# Side-chain swaps in a minibinder against an HPr protein

The target was an HPr family phosphocarrier protein from Eubacteriales.

Target sequence: MVSKTMVVKAAEGLHMRPAGVIAREAGKFDSDVTIVFGDKRINAKSLVNIIAACIKKDAEITFECEGADEEAALAKMEELEADNFGD

Starting binder sequence: SAVEEFAASFSLSALRREMRLLISMVRNGVPGSLRDFRGLLSFFEEAAGDGRSSFAREFAELRKILKEMEAAQ

Co-folded model of the target and the binder:
Amino acid sequence: MVSKTMVVKAAEGLHMRPAGVIAREAGKFDSDVTIVFGDKRINAKSLVNIIAACIKKDAEITFECEGADEEAALAKMEELEADNFGD
Amino acid sequence: SAVEEFAASFSLSALRREMRLLISMVRNGVPGSLRDFRGLLSFFEEAAGDGRSSFAREFAELRKILKEMEAAQ
């Protein structure tokens, strides 16, 4: 399992567009991809679960990736964060 | 095309699973806002495109939930 903590800088948090980008890209990997936000564990492959988490700008989140391609999955999430999740 | 690649990245089985998850979560009180529900429903309609009839039962349920949420406003 690999993980990294990031800060959400997208202006409206992980709303429809950033959530869709995350779910689409995470879904390409065999690994489990989890967003940890406070006491919530969110399936990053699920648009609905991400939206329901109500993650706002400046929230601190941790991506946890576990599986055969876990390092590639985490690297992609870091790449998305650097691009403000397509915001 | 970029549109076909976008649609292919969200498989029909994944789309059905997401719609059913939303139905289940709203019945258990999550998500709580009408705005978020409308956004998700609109996204599912766009993602299904010409294939909406394949999800007729899920869309019927989602639209029923929308009417209930609007009536509760």

All structures and binding outcomes described here were predicted by computer, and none was measured.

## Helix 2 and the surface around target Val48

The starting binder served as the reference, the design to build on and compare against until another surpassed it. The first swap was Leu21 to Tyr, at a helix 2 position that rested against target Val48. Predicted affinity was lower. The binder could not be placed reliably, perhaps because the ring needed more room than leucine had.

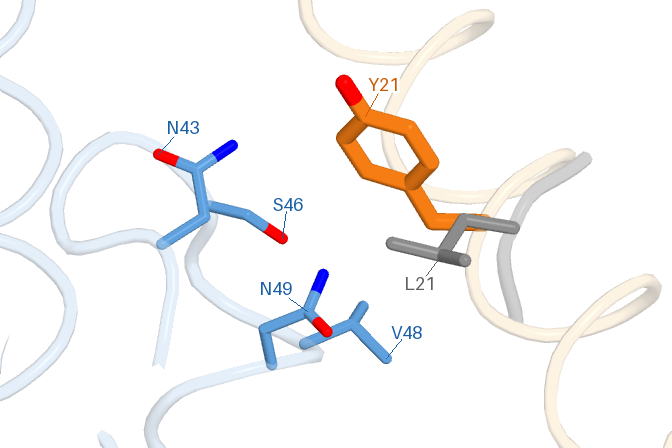
Leu21 to Tyr near target Ser46, Val48 and Asn49, with the old side chain gray, the new one orange and target residues blue. In every panel, a dashed line is a polar contact in that particular model; the description keeps to bonds found in a majority of the models.

Met25 to Lys put a charge where methionine had lain against target Ala52. Computed binding went down. With no dependable model of the complex, the contacts offered no explanation.

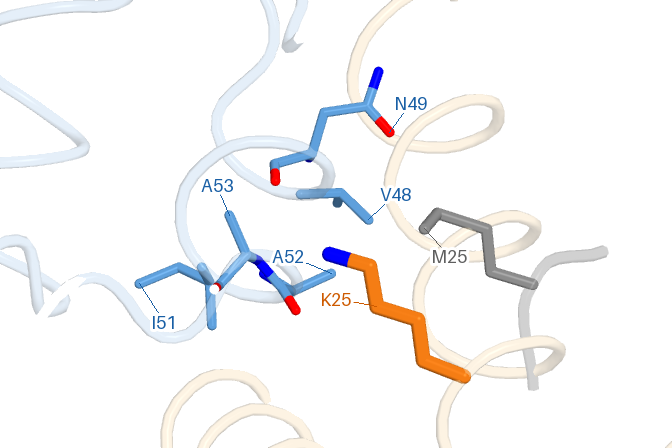
Met25 to Lys, overlaid on the reference pose, near target Asn49 and Ala52.

The next design combined Glu18 to Gln with Gly39 to Tyr. Glu18 had hydrogen-bonded to target Ser46 and the backbone of target Val48, while Gly39, on helix 3, had grazed target Met16. The pair was expected to reduce affinity, and no convincing binding mode emerged. Neutral glutamine may have accepted those bonds less well, though the added tyrosine could also have been responsible.

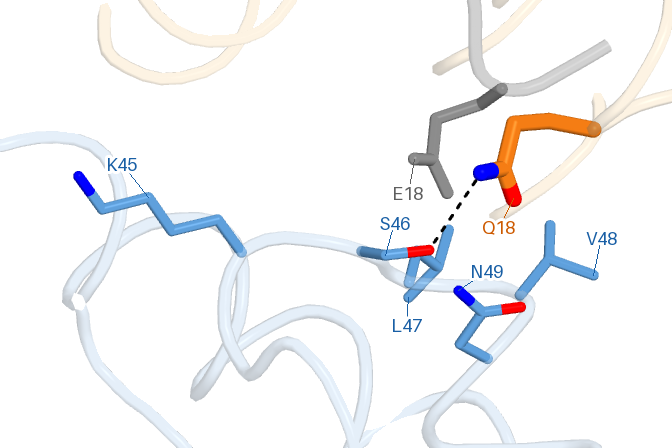
Glu18 to Gln beside target Ser46, Leu47 and Val48.

Glu18 to Tyr, Leu22 to Trp and Asp36 to Tyr came together, replacing that same glutamate and residues touching target Val48 and Ile51, respectively. Predicted binding was weaker and the placement uncertain, so the starting design remained the reference. Three large rings plausibly crowded the interface.

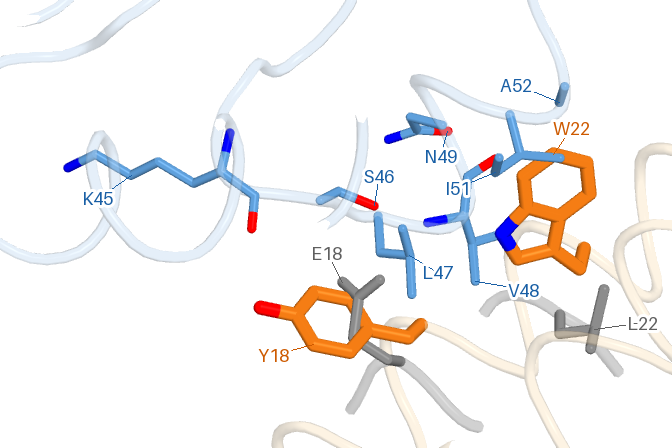
Glu18 to Tyr and Leu22 to Trp, overlaid on the reference pose, near target Ser46, Val48 and Ile51.

## Helix 1 and the patch at target Ala52

Val3 to Met lengthened a helix 1 side chain that had made no consistent target contact. Predicted affinity was higher, and this design became the reference. Met3 reached target Gly20, although binder Phe43 lost contact with target Met16. Glycine leaves an open spot on a helix surface, which the flexible methionine probably covered.

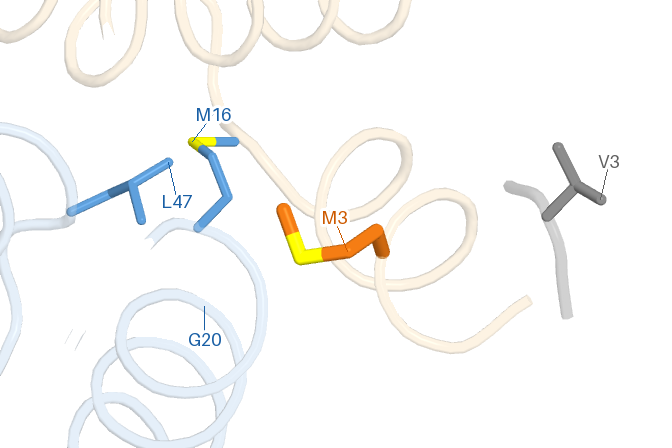
Val3 to Met near target Met16, Gly20 and Leu47, with the old binder overlaid on the new pose.

With Met3 in place, Phe6 to Tyr was paired with Met25 to Lys. Phe6 had leaned on target Ala23 and Arg24, and Met25 on target Ala52. Computed binding went up sharply, and both swaps were kept. Tyr6 added target Gly20 to its contacts, while Lys25 stayed against target Ala52 and hydrogen-bonded to target Asn49. Lysine can do both because its amine tips a long hydrocarbon chain. Since it had been unfavorable alone, either its effect depended on the surrounding sequence or Tyr6 outweighed its cost.

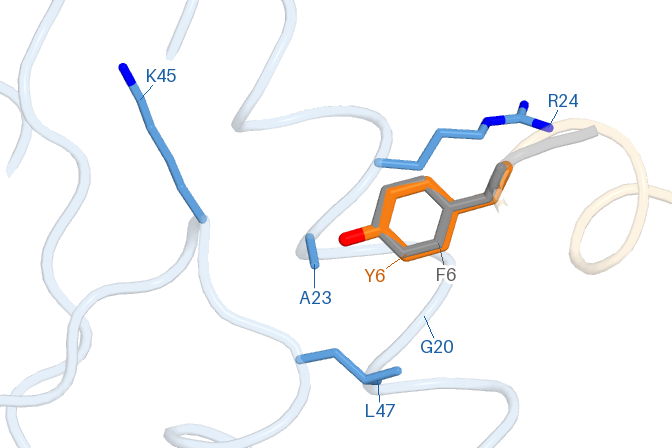
Phe6 to Tyr beside target Gly20, Ala23 and Arg24.

Gly32 to Ile gave a side chain to a loop position with no lasting hold on the target. The swap was predicted to boost binding and joined the reference. Ile32 settled against target Ala52, probably extending the nonpolar interface.

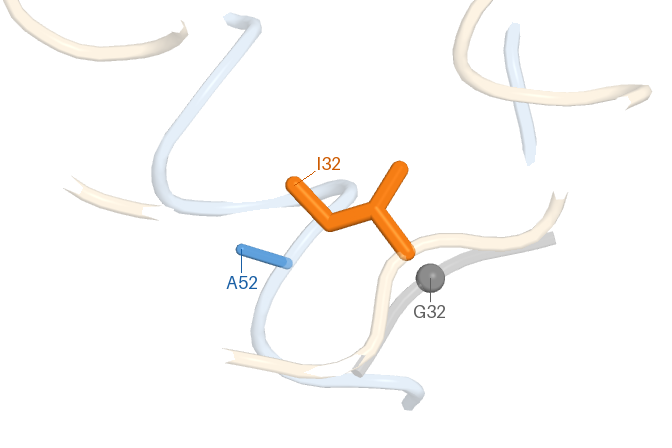
Gly32 to Ile next to target Ala52.

## Around target Met16, Leu47 and Val48

Phe44 to Glu changed a helix 3 residue that only brushed target Val48. Predicted affinity was far lower, with no trustworthy bound arrangement. So light a contact hardly explained the loss; the ring may have supported the binder's own core.

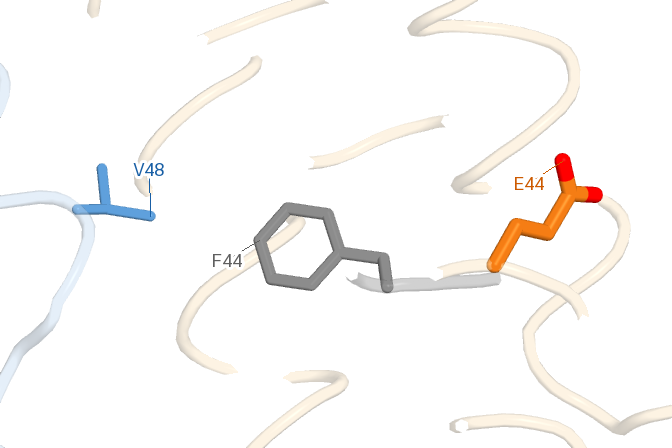
Phe44 to Glu, overlaid on the reference pose, near target Val48.

Another design carried Ala2 to Trp, Leu22 to Met and Lys25 to Leu. The Ala2 backbone had hydrogen-bonded to target Arg24, Leu22 had touched target Val48, and Lys25 had engaged target Asn49 and Ala52. Computed binding went down. Trp2 spread over target Met16, Arg17 and Gly20, while binder Met3 left that glycine. Met22 kept its contact, but Leu25 only skimmed the surface and could not replace lysine's hydrogen bond. These losses may have outweighed the tryptophan's new contacts.

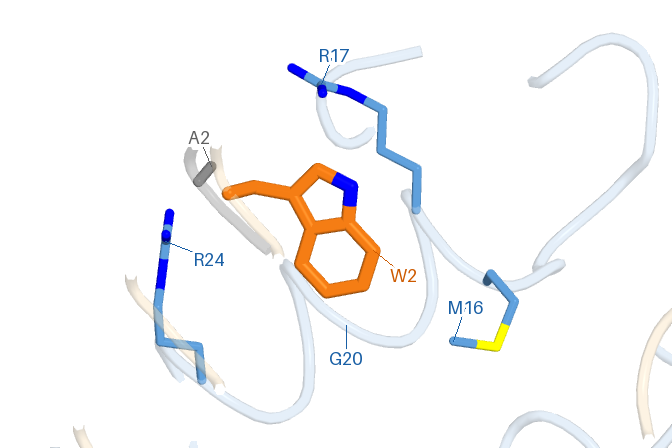
Ala2 to Trp with target Met16, Arg17, Gly20 and Arg24.

Tyr6 to Asp and Glu18 to His altered two helices at once. Tyr6 had covered target Gly20, Ala23 and Arg24, and Glu18 had bonded to target Ser46 and the backbone of target Leu47 and Val48. Predicted binding was much weaker, and the binder found no reliable position. Losing either the ring or the carboxylate could have been to blame.

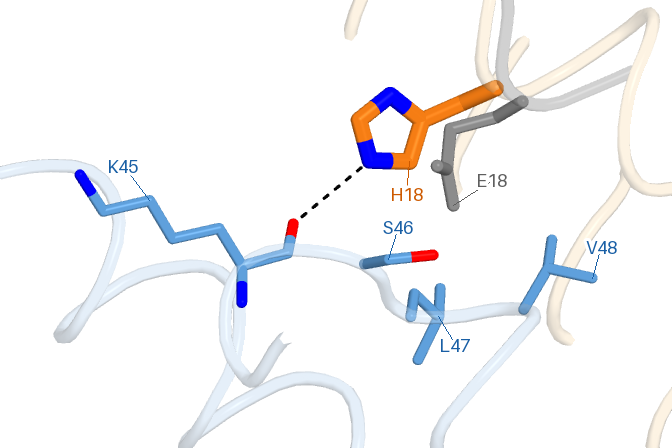
Glu18 to His near target Ser46, Leu47 and Val48.

Glu18 to Ile changed that hydrogen-bonding residue alone. It was expected to reduce affinity greatly. Ile18 still touched target Val48, but the glutamate's bonds vanished and contacts shifted across all three binder helices. Backbone NH groups and a serine hydroxyl suit a carboxylate, and nonpolar contact was apparently no substitute.

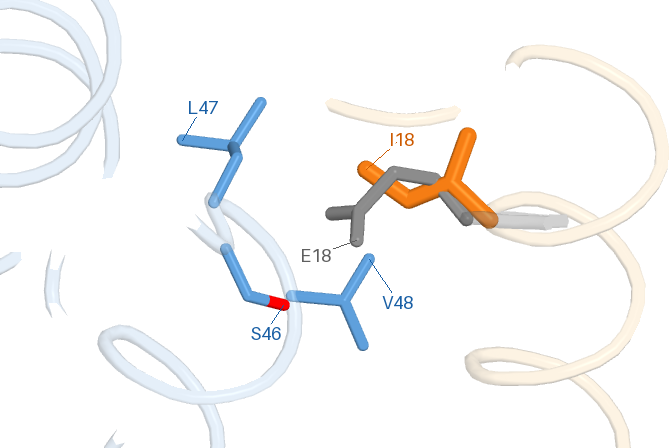
Glu18 to Ile with target Ser46, Leu47 and Val48.

## Along helix 3

Asp36 to Glu lengthened an acidic side chain lying against target Ile51. Predicted affinity was essentially unchanged, so the reference kept Asp36. Glu36 held the same contact. Elsewhere, binder Glu5 formed a salt bridge with target Arg24 and binder Tyr6 reached target Leu47, without evident benefit.

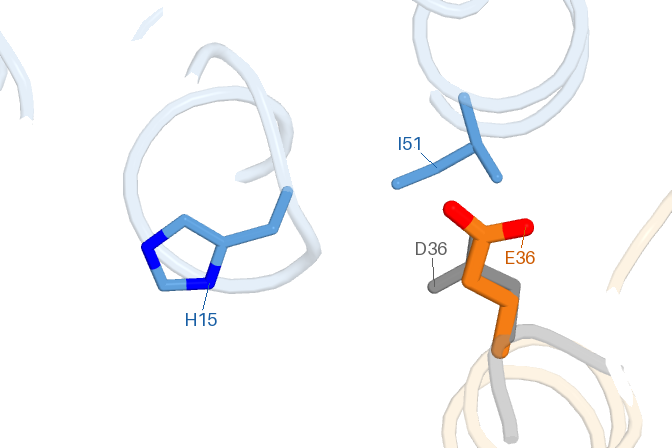
Asp36 to Glu near target His15 and Ile51.

Phe44 to Arg placed a positive charge where the ring had lightly touched target Val48. Computed binding went down steeply, and the modelled complex was unreliable. Both charges had now fared poorly here, suggesting a need for a hydrophobic residue.

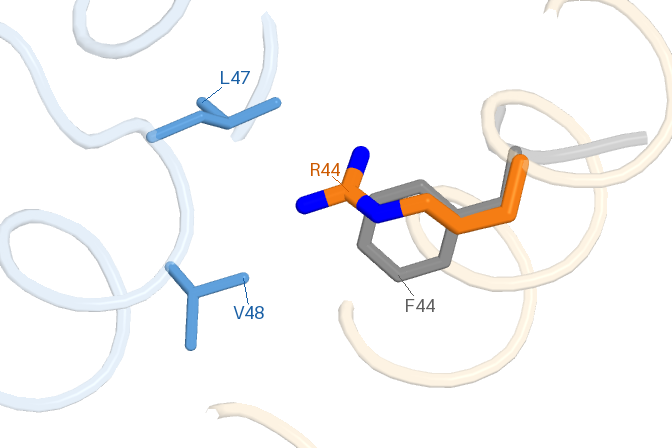
Phe44 to Arg near target Leu47 and Val48.

Asp36 to His exchanged the acid beside target Ile51 for a small polar ring. Predicted binding stayed about level, and the swap was not kept. His36 preserved the contact, and binder Lys25 gained one with target Val48. Position 36 seemed not to require a negative charge.

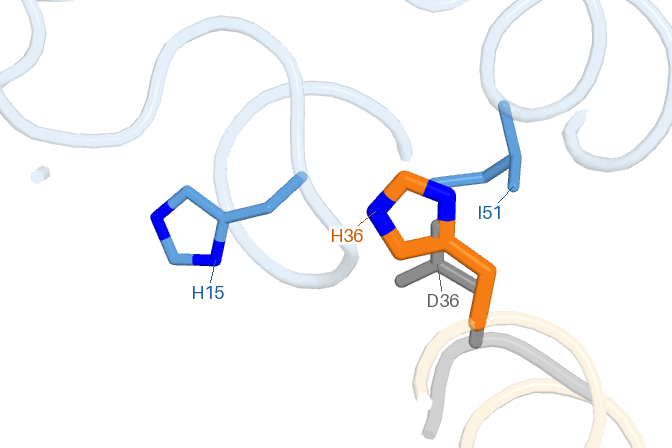
Asp36 to His beside target His15 and Ile51.

Phe43 to Trp enlarged a ring that, in this reference, spanned target Met16 and Leu47. It was predicted to diminish binding substantially. Trp43 retained only target Leu47, and helix 1 contacts rearranged, with binder Tyr6 leaving target Gly20 and binder Ala2 losing its bond to target Arg24. The larger ring probably fitted this site poorly.

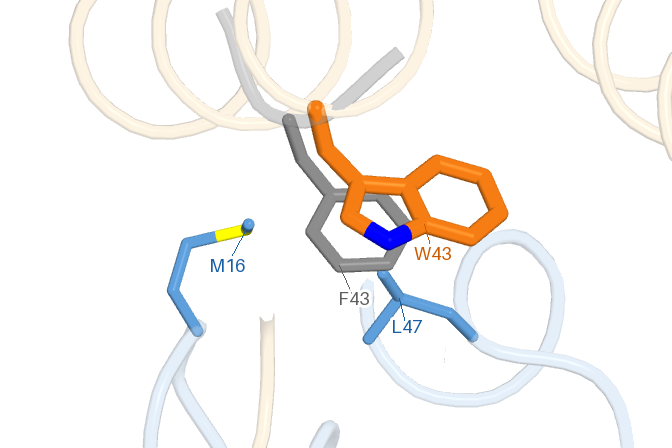
Phe43 to Trp with target Met16 and Leu47.

## Around target His15, Arg24 and Asn49

Tyr6 to Leu, Leu21 to Glu and Gly39 to Glu were made together. Tyr6 had contacted target Gly20, Ala23 and Arg24, Leu21 had met target Val48, and Gly39 had just reached target Met16. Predicted binding was stronger, making this the reference.

Leu6 retained target Gly20 and Arg24, Glu21 added a hydrogen bond to target Asn49, and Glu39 bonded to target His15 while lying along target Met16. Binder Ala2 shifted to target Arg17, binder Met3 moved to target Met16 and Arg17, and binder Ile32 lost target Ala52. The new hydrogen bonds may have helped, but this design could not separate the swaps.

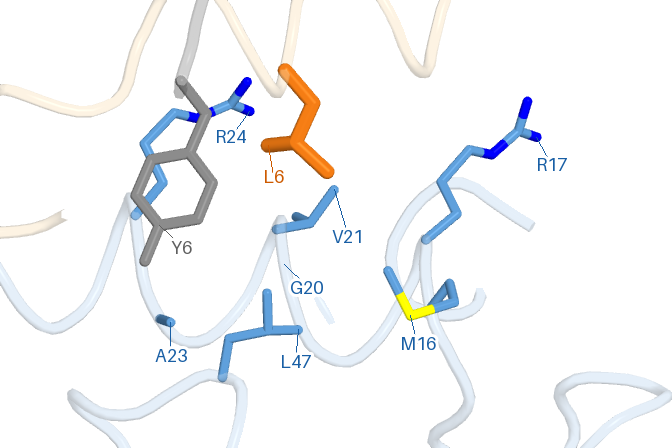
Tyr6 to Leu near target Gly20, Ala23 and Arg24.

Phe10 to Tyr added a hydroxyl to a loop residue in faint contact with target Gly20, Ala23 and Arg24. Computed binding hardly moved, and Phe10 stayed. Tyr10 grazed target Ala23 and Leu47, and binder Ile32 regained target Ala52. The hydroxyl apparently found no useful partner.

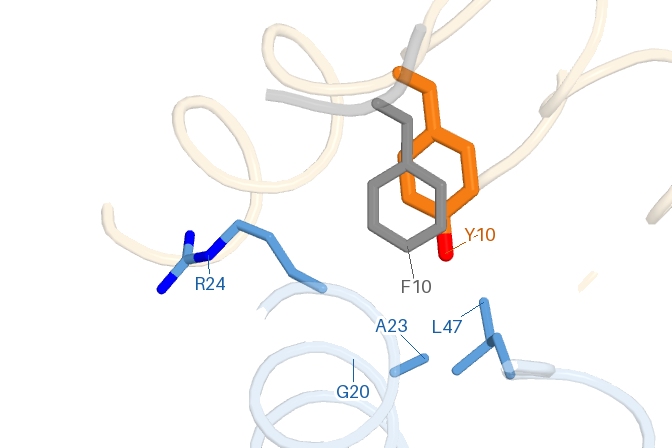
Phe10 to Tyr with target Gly20, Ala23, Arg24 and Leu47.

Glu21 to Leu restored the original residue where glutamate had touched target Val48 and bonded to target Asn49. Predicted affinity was similar, and the reference kept Glu21. Leu21 contacted only target Val48. The hydrogen bond therefore seemed dispensable, pointing to Leu6, Glu39 or both as the source of the earlier gain.

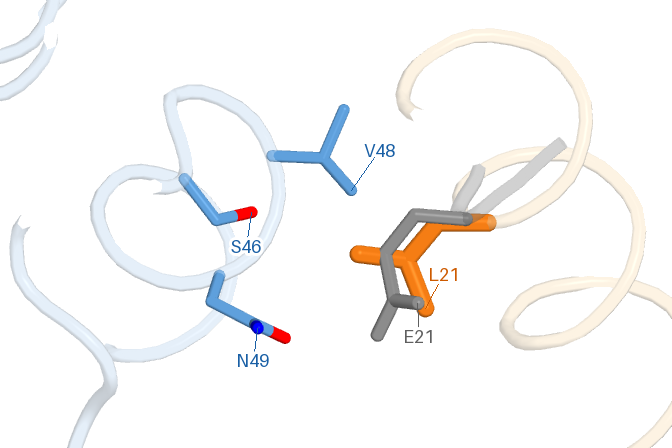
Glu21 to Leu near target Ser46, Val48 and Asn49.

Phe10 to His, Phe43 to Trp and Phe44 to Glu replaced three phenylalanines. Phe43 had rested on target Met16 and Leu47, whereas Phe10 had skimmed the target's Gly20 to Arg24 stretch and Phe44 had brushed target Val48. Predicted binding was far weaker, with no credible placement. This agreed with the losses from the Trp43 and Glu44 swaps individually and left the effect of His10 unknown.

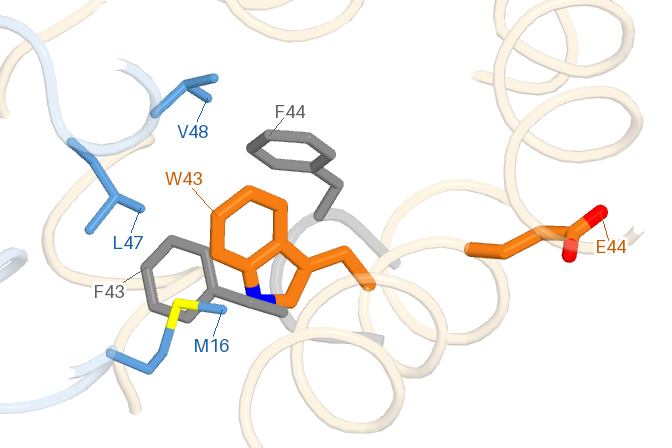
Phe43 to Trp and Phe44 to Glu near target Met16, Leu47 and Val48.

## The interface as a whole

The best design carried Val3 to Met, Phe6 to Leu, Leu21 to Glu, Met25 to Lys, Gly32 to Ile and Gly39 to Glu. Its predicted affinity was far higher than the starting binder's, and its interface was modelled with confidence.

Its sequence: SAMEELAASFSLSALRREMRELISKVRNGVPISLRDFRELLSFFEEAAGDGRSSFAREFAELRKILKEMEAAQ

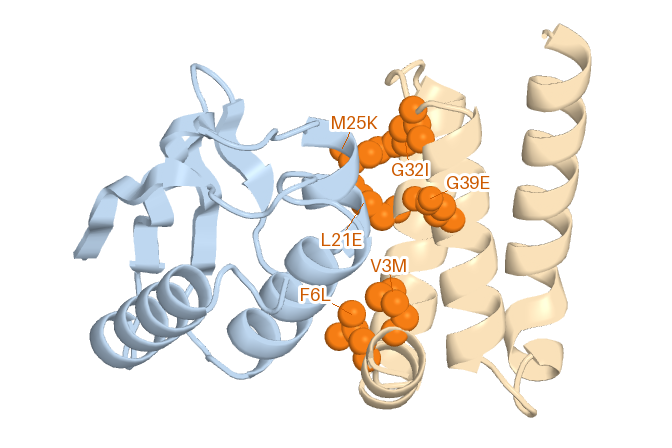
The final complex, with the target pale blue, the binder pale orange and side chains that differ from the start as orange spheres.

The predictions favored a binder that covered the target's nonpolar Met16, Leu47, Val48 and Ile51 with hydrophobic side chains, here Leu22, Leu40 and Phe43. Beside that patch, they favored a carboxylate at binder position 18 to meet target Ser46 and the adjoining backbone. Methionine at binder position 3 and isoleucine at 32 each raised computed binding. Leu6 over target Gly20, Lys25 at target Asn49 and Glu39 at target His15 were favored only as parts of combinations.

There was latitude at binder position 10 (Phe or Tyr), 21 (Leu or Glu) and 36 (Asp, Glu or His). The predictions argued against replacing binder Glu18, putting tyrosine at 21, enlarging Phe43 to tryptophan, or exchanging Phe44 for a charged residue, however little that ring touched the target.